Fitting a nanobody to an acidic, helical surface

How can a protein grip a surface where carboxylates lie among small nonpolar patches? Burying an acid costs it its water, so a binder must offer hydrogen bonds or positive charge in return while also covering the greasy spots. That is the problem posed by this largely helical site on a putative transcriptional regulator from Deinococcus, and the binder is a 123-residue nanobody.

Target sequence: MPTSTRAAGTNRKRPRHPIDHSARLGRVVQRLREEQEMSQETLADLAGIDRTYVSMLERGLHRVSLELAAAVAGAFDLTLTQLMERVDREPKVKVKPARRAQTKSPS

Starting nanobody: QVQLVESGGGLVQAGGSLRLSCAASESILSFKFIGWFRQAPGPEREFVATINISSGRLYYRNSVKGRFTISRDNAKNTVYLQMNNMKPEDTAVYYCAARVPDPTVPGLFKTYWGQGTQVTVSS

This is the structural model for those sequences.
């Protein structure tokens, strides 16, 4: 993510679109699961979480706690660090830069 | 602390069969799941098969469905992996793994691993 600062004061409980790191984590987890030939139910059981959370996580629609990320990493026999390294290498979610274009409005 | 001991590995010809056993040091009825992973030459362990203890549901890696069968004997605290129609790509160290609720921290689990047993499939 470029170094732009967040606008102050607004916290939405659930973003309408996947946020960048959530979307990147979701794609990484889906790829790992498919490489392991697991169903979402299998991953959910191995990580000790509900299948609904796996579905939302893979779609980038879930805010992921450290505990959940660690459990998912463990299902693939990865440390949390190893999982996050893959997330950092995942391409960022595309953002429409023209919305913050050449005006200096807060956003 | 749960101990898991695998046995039954060895050398088998392609198309042959082996049965792996994993004996747990305590009742498997208390586990969340128990099953098998494998590590071929390469960096990562692969999921093979698992049993969800409470539901009884069985899960398999797609490439082993129809060839491998996971089963259990609760009285012996033992889980088995029957491997039929084996292929060279099944060559790996096979590990038993169990996920057990952590009695000291509600909502957390610990995963215990066995020492592994070598399975080699010759062509």
């Amino acid at each position: 993510m470029p170094t732009s600062t967040r606008a102050a004061g607004t916290n939405r409980k659930r973003p309408r679109h996947p946020i960048d790191h959530s979307a990147r984590l979701g794609r990484v987890v889906q790829r790992l699961r498919e490489e392991q030939e697991m169903s979402q139910e299998t991953l959910a059981d191995l990580a000790g979480i509900d299948r609904t959370y796996v579905s939302m996580l893979e779609r980038g629609l879930h805010r992921v706690s450290l505990e959940l990320a660690a459990a998912v990493a463990g299902a693939f026999d990865l440390t949390l660090t190893q999982l996050m390294e893959r997330v950092d290498r995942e391409p960022k979610v595309k953002v429409k830069p023209a919305r913050r274009a050449q005006t200096k409005s807060p956003s | 602390q749960v101990q898991l001991v695998e046995s039954g590995g060895g050398l088998v010809q392609a198309g042959g069969s082996l049965r792996l056993s994993c004996a747990a040091s305590e009742s498997i009825l208390s586990f969340k799941f128990i099953g098998w992973f494998r590590q071929a030459p390469g960096p990562e362990r692969e999921f093979v098969a698992t049993i969800n203890i409470s539901s009884g549901r069985l899960y398999y890696r797609n490439s082993v469905k129809g060839r491998f069968t996971i089963s259990r004997d609760n009285a012996k605290n033992t889980v088995y992996l029957q491997m039929n129609n084996m292929k060279p790509e099944d060559t790996a160290v096979y590990y038993c793994a169990a996920r057990v609720p952590d009695p000291t921290v509600p909502g957390l689990f610990k995963t215990y691993w066995g020492q592994g047993t070598q399975v080699t499939v010759s062509s």

All structures and outcomes are computed rather than measured, with each effect obtained by comparing predicted interfaces. Residues are numbered sequentially along each chain, not by an antibody scheme. Substitutions are always in the binder, and each variant is made from and compared with the baseline, the best design so far.

What happens with Ser54→Asp, Arg99→Lys and Gly107→Tyr? Ser54 in CDR2 and Gly107 in CDR3 make no lasting contact, while CDR3's Arg99 hydrogen-bonds to the backbone of target Leu46. The variant is predicted to strengthen binding and becomes the baseline. Lys99 lies against Leu46, Tyr107 reaches target Glu67, and the binder's Leu108 gains target Ala70; Asp54 stays clear. A broader CDR3 footprint probably helps, though no single substitution can take the credit.

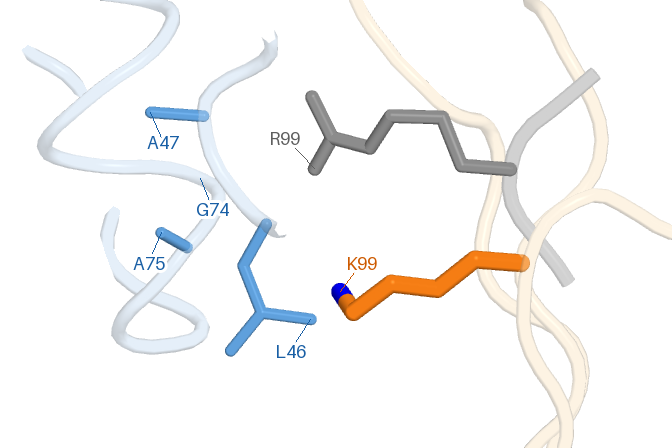
Arg99→Lys near target Leu46, Ala47, Gly74 and Ala75, with the old side chain gray, the new one orange and target residues blue. These views use one predicted model apiece and draw its polar contacts as dashes; only those that persist from model to model count as bonds in the text.

How do Thr50→Val and Phe109→Leu fare? Thr50 in CDR2 has no regular partner, and Phe109 in CDR3 only grazes target Leu46. Together they are predicted to stabilize the complex, and both are kept. Val50 still has no partner and Leu109 still grazes Leu46, so the contacts do not explain the gain.

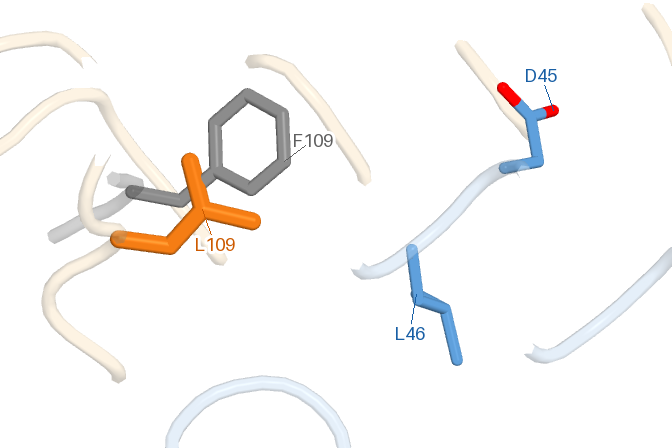
Phe109→Leu beside target Asp45 and Leu46.

Suppose a hydroxyl is added by Phe33→Tyr and another removed by Tyr107→Phe? Phe33 in CDR1 rests on target Asp45 and Leu46, and Tyr107 on target Glu67. The pair is predicted to be severely damaging. Tyr33 keeps both neighbors, whereas Phe107 hardly reaches Glu67. The lost hydroxyl may have suited that acid, or the added one may be awkward to bury.

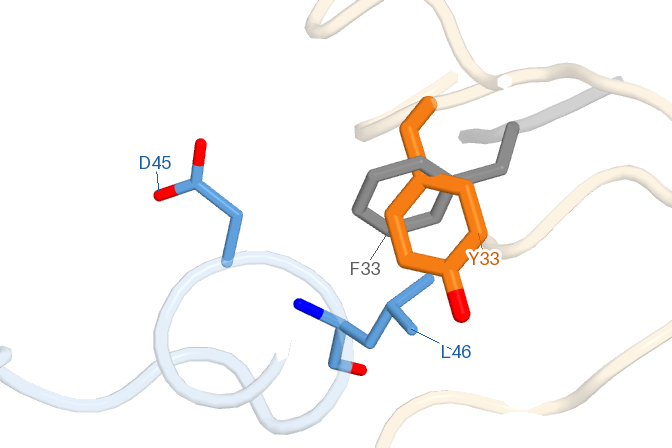
Phe33→Tyr beside target Asp45 and Leu46.

What follows from Tyr59→Phe and Lys99→Phe? Tyr59 in CDR2 lies across target Glu41, Thr42 and Asp45, hydrogen-bonding to the last. In this baseline, Lys99 touches target Leu46 and forms a salt bridge with target Asp77. Binding is predicted to weaken drastically, and the nanobody can no longer be placed reliably. Each substitution removes a polar partner for an aspartate, a plausible cause.

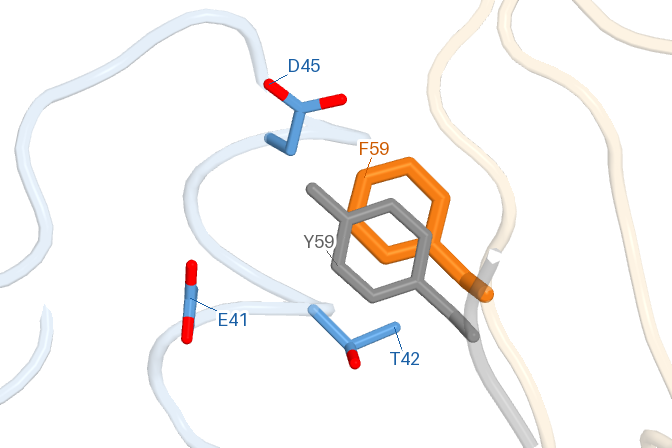
Tyr59→Phe with target Glu41, Thr42 and Asp45.

What if Lys99→Asn accompanies Tyr107→Lys? These give up the lysine on target Leu46 and Asp77 and the ring on target Glu67. The variant is predicted to destabilize the complex greatly. With no trustworthy arrangement to inspect, one can only infer that short, neutral asparagine replaces the salt bridge poorly, and that a positive charge at 107 does not compensate.

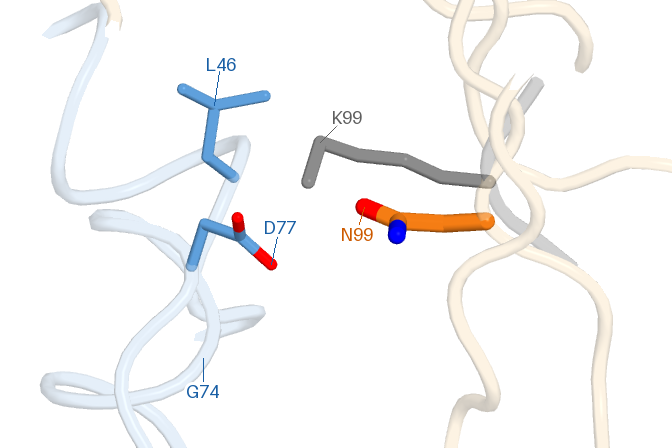
Lys99→Asn with target Leu46, Gly74 and Asp77.

Consider Phe33→Leu with Leu109→Phe: what does exchanging these side chains do? Phe33 covers target Asp45 and Leu46, and Leu109 brushes Leu46. The exchange is predicted to diminish binding sharply. Leu33 keeps only Leu46, and Phe109 settles against target Gly48. The result agrees with the earlier gain when Phe109 was replaced, although neither comparison isolates that position.

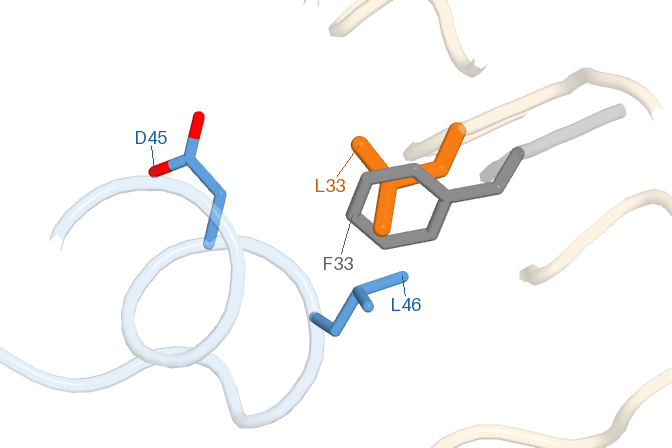
Phe33→Leu beside target Asp45 and Leu46.

How does CDR3 respond to Leu109→Ala and Thr111→His? Leu109 skims target Leu46, while Thr111 hydrogen-bonds to target Asp77. A large weakening of binding is predicted. Ala109 loses touch, and His111 merely grazes target Gly74. Binder Val50 now meets Leu46, but Lys99 leaves it and Leu108 leaves target Ala71, suggesting that the loop sits differently.

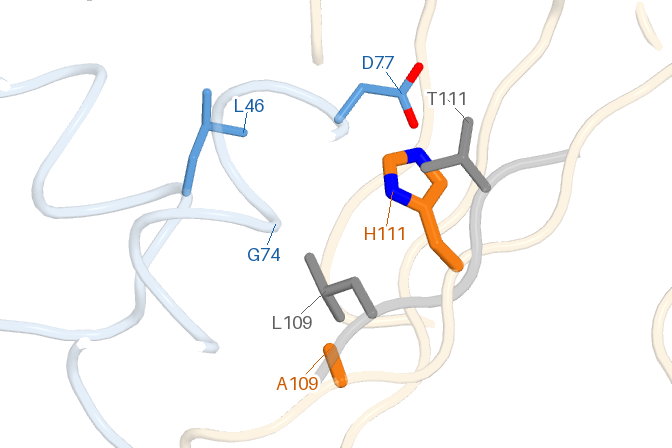
Thr111→His and Leu109→Ala with target Leu46, Gly74 and Asp77.

What comes of Phe33→Tyr with Tyr59→Arg? Both original rings touch target Asp45, with Phe33 also on target Leu46 and Tyr59 on target Glu41 and Thr42. This is predicted to be highly damaging. Arg59 keeps its neighbors and forms a salt bridge with Asp45, but Tyr33 disengages and binder Arg57 loses its bridge to Glu41. Binder Phe47 slips from target Gln36 and joins Val50 on Leu46. The new ion pair apparently cannot pay for this rearrangement.

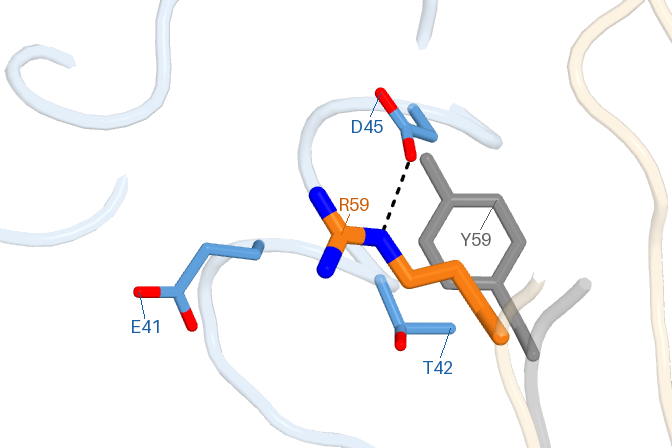
Tyr59→Arg with target Glu41, Thr42 and Asp45.

And if Phe33→Tyr is paired with Tyr59→Leu? The same rings around target Asp45 are replaced. The prediction is a much less stable complex. Tyr33 hydrogen-bonds to the Asp45 backbone, and binder Arg57 bridges to its carboxylate. Leu59 touches target Thr42, Asp45 and Leu46 but misses Glu41 and cannot donate a side-chain hydrogen bond. Binder Lys99 and Leu108 also lose contacts, so the disturbance seems to spread to CDR3.

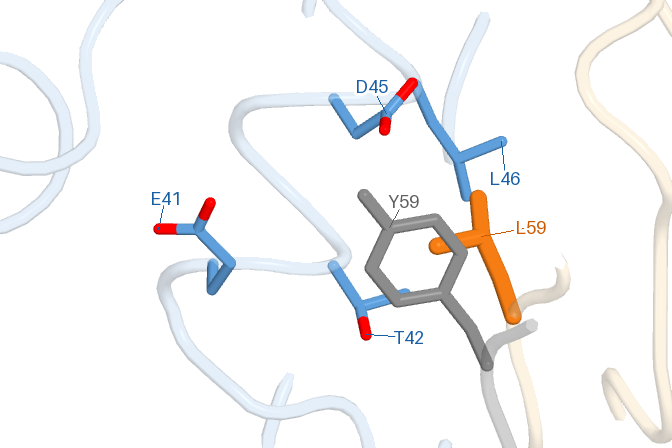
Tyr59→Leu with target Glu41, Thr42, Asp45 and Leu46.

What is the effect of Arg57→Ile and Thr111→His? Arg57 in CDR2 forms a salt bridge with target Glu41, and Thr111 bonds to target Asp77. They are predicted to diminish binding severely. Ile57 finds no partner, His111 lies on target Gly74, Lys99 leaves target Leu46, and Leu108 leaves target Ala70 and Ala71. Both His111 variants disturb CDR3 similarly, hinting that the imidazole fits poorly.

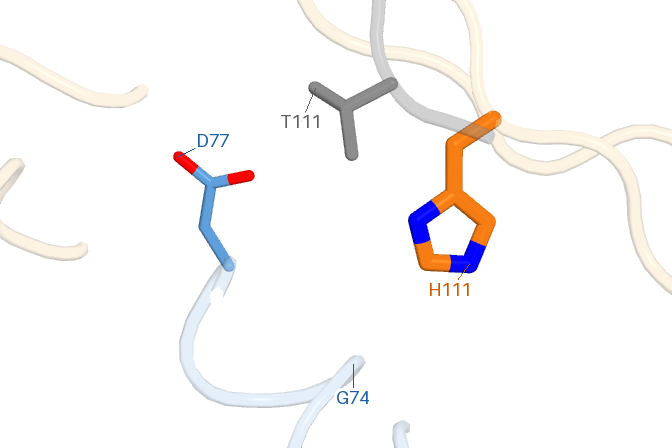
Thr111→His with target Gly74 and Asp77.

Now take Arg57→Lys, Tyr107→Leu and Thr111→Val: what results? The outgoing residues engage target Glu41, Glu67 and Asp77, respectively. The trio is predicted to destabilize the complex heavily. Lys57 keeps the salt bridge and Leu107 still meets Glu67, but Val111 loses contact, and binder Tyr59, Lys99 and Leu108 each shed a neighbor. Valine has threonine's shape without its hydroxyl, so the missing hydrogen bond is a reasonable suspect.

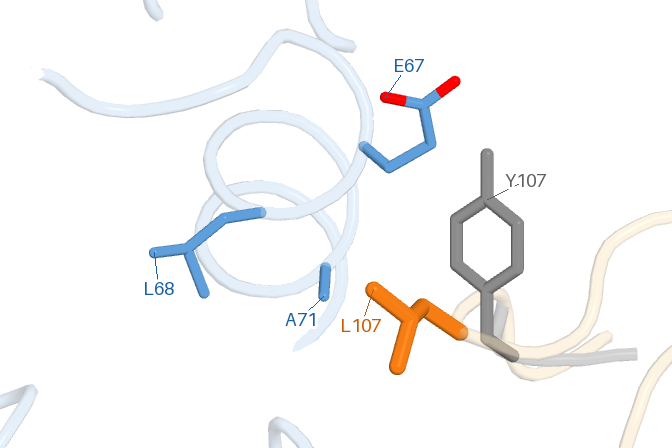
Tyr107→Leu with target Glu67, Leu68 and Ala71.

What about Lys99→Arg with Tyr107→Leu? Lys99 spans target Leu46 and Asp77, and Tyr107 rests on target Glu67. Binding is predicted to weaken greatly. Arg99 hydrogen-bonds to the backbone of target Gly74 instead of keeping lysine's partners, and although Leu107 stays on Glu67, Leu108 loses target Ala71. Positive charge alone may be insufficient if it lands in the wrong place.

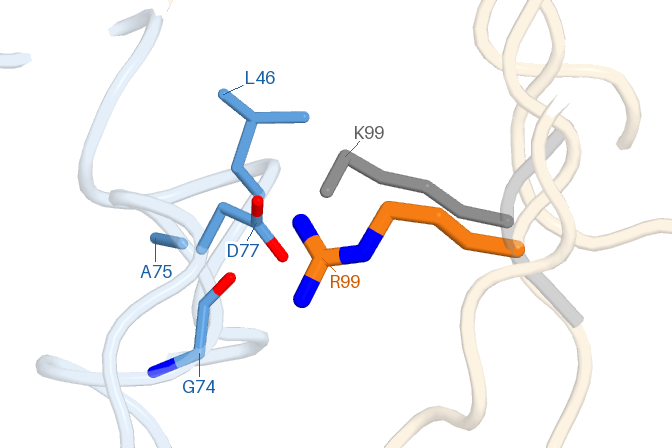
Lys99→Arg with target Leu46, Gly74, Ala75 and Asp77.

Where do Phe33→Val, Asn52→Thr and Leu108→Tyr lead? Phe33 covers target Asp45 and Leu46, Asn52 in CDR2 hydrogen-bonds to Asp45, and Leu108 lies on target Ala70 and Ala71. The set is predicted to be tolerated, with no real gain, so the baseline stays. Yet Val33 touches only lightly, Thr52 meets Asp45 without the bond, and Tyr108 disengages. Binder Phe47, Arg57 and Tyr107 lose contacts too. These changes leave the neutral outcome unexplained, but they caution against calling any of the lost contacts essential.

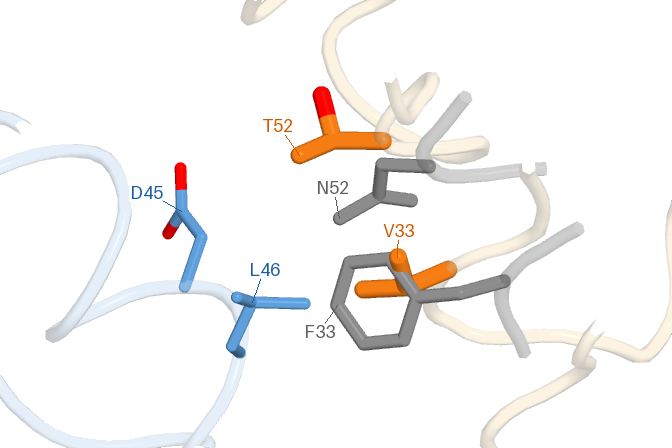
Phe33→Val and Asn52→Thr beside target Asp45 and Leu46.

What do the larger rings of Tyr59→Trp and Leu108→Tyr bring? Tyr59 spans target Glu41, Thr42 and Asp45, and Leu108 covers target Ala70 and Ala71. They are predicted to be very damaging, and no dependable binding geometry emerges. Since Tyr108 has just been tolerated in other company, suspicion falls on tryptophan, which is bulkier and holds its donor in a different place.

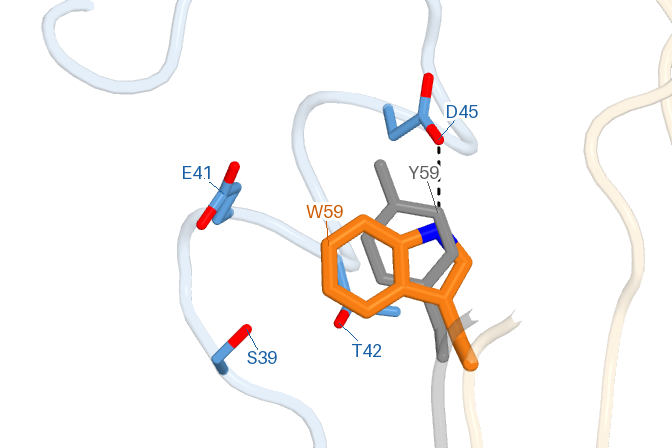
Tyr59→Trp with target Ser39, Glu41, Thr42 and Asp45.

How about Leu29→Phe in CDR1 and Leu58→Lys in CDR2? Neither leucine has a persistent contact with the target. The pair is predicted to boost binding and is carried forward. Neither new residue engages the target either, so any explanation is speculative: Phe29 might steady its loop, and Lys58 adds positive charge that could complement the acidic site from a distance.

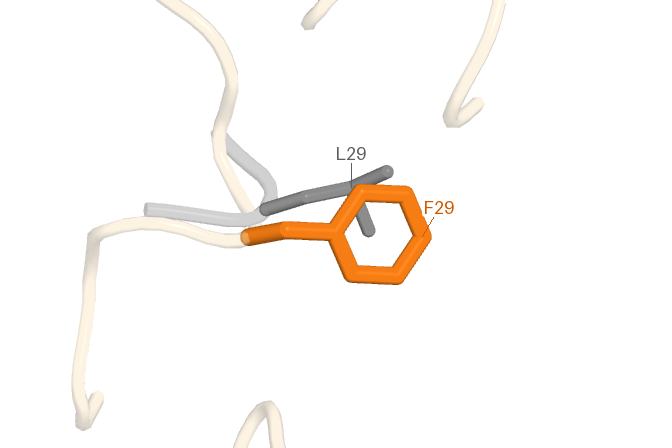
Leu29→Phe, with no target residue close enough to be drawn.

What changes with Ile34→Met and Leu108→Val? Ile34 in CDR1 does not engage the target, while Leu108 sits on target Ala70 and Ala71. Predicted binding is essentially unchanged, and the baseline is retained. Met34 stays out of contact, and the shorter Val108 keeps only Ala70. Full coverage of the alanines appears dispensable.

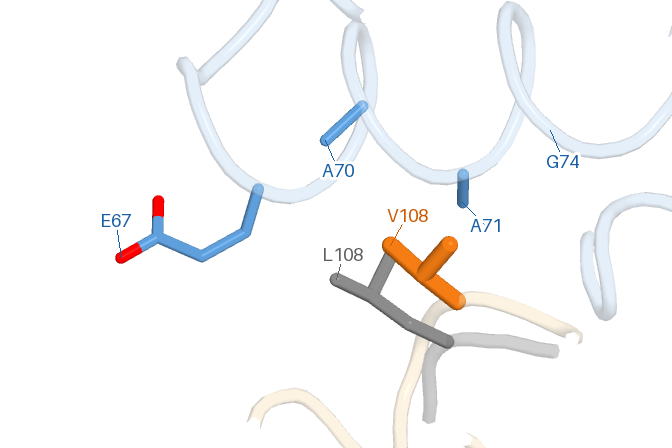
Leu108→Val with target Glu67, Ala70, Ala71 and Gly74.

What happens when Tyr59→Glu joins Tyr107→Phe? Tyr59 bonds to target Asp45 beside Glu41 and Thr42, and Tyr107 touches target Glu67. A steep loss of binding is predicted. Phe107 keeps its neighbor and Glu59 hydrogen-bonds to Thr42, but Glu59 and binder Asn52 make no bond to Asp45, which binder Arg57 takes up. Binder Phe33 and Phe47 also lose contacts. Repulsion from placing a carboxylate near two others is a likely contributor.

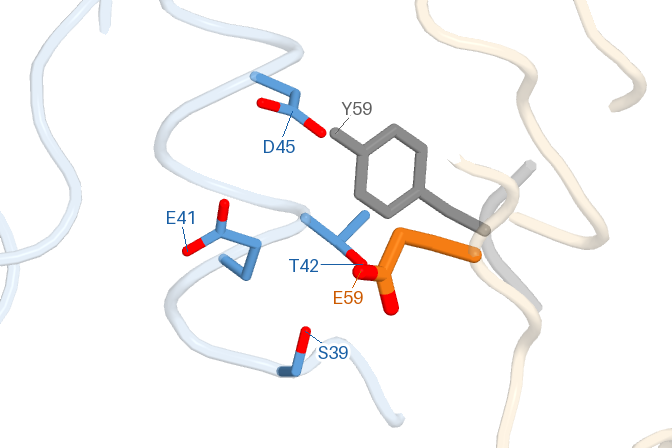
Tyr59→Glu with target Ser39, Glu41, Thr42 and Asp45.

How do Tyr107→Asn and Thr111→Lys perform? Tyr107 lies on target Glu67, and Thr111 hydrogen-bonds to target Asp77. They are predicted to weaken binding and are not kept. Asn107 falls out of contact. Lys111 forms a salt bridge with Asp77, but Lys99 gives up both Asp77 and target Leu46 for the backbone of target Gly74, and Leu108 leaves target Ala70. The new lysine seems to displace an existing bridge rather than add one.

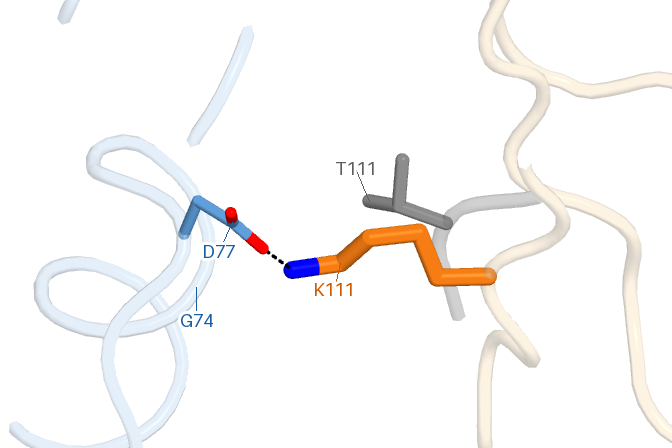
Thr111→Lys with target Gly74 and Asp77.

The best design overall carries Leu29→Phe, Thr50→Val, Ser54→Asp, Leu58→Lys, Arg99→Lys, Phe109→Leu and Gly107→Tyr. It is predicted to bind far more strongly than the starting nanobody, and its modelled interface is confident.

Final nanobody: QVQLVESGGGLVQAGGSLRLSCAASESIFSFKFIGWFRQAPGPEREFVAVINIDSGRKYYRNSVKGRFTISRDNAKNTVYLQMNNMKPEDTAVYYCAAKVPDPTVPYLLKTYWGQGTQVTVSS

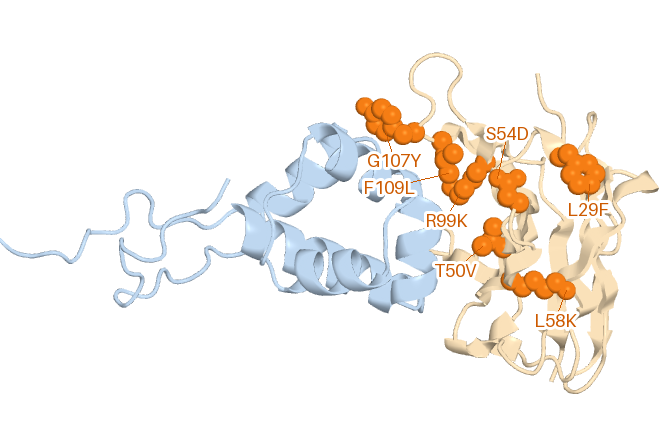
The final complex, with the target pale blue, the binder pale orange and side chains that differ from the start as orange spheres.

What, then, does this target want? The predictions favor well-placed donors for its aspartates, with nonpolar surface alongside: Tyr59 across target Glu41, Thr42 and Asp45, slender Lys99 between target Leu46 and Asp77, and the small hydroxyl of Thr111 on Asp77. They also favor Tyr107 against target Glu67 and Leu109 near Leu46. Binder Phe33, Asn52 and Leu108 contribute contacts but allow some alternatives. The framework, never varied, supplies the rest: Arg45, Phe47, Arg61, Asn62 and Ser63 hold target Gln36 through Met38, largely by backbone hydrogen bonds, and Trp113 rests on Asp77.

The predictions argue against replacing Tyr59, Lys99, Tyr107 or Thr111, against tyrosine at binder position 33, and against adding salt bridges at the cost of existing contacts. Because every substitution came with at least one other, these preferences are inferences from recurring patterns.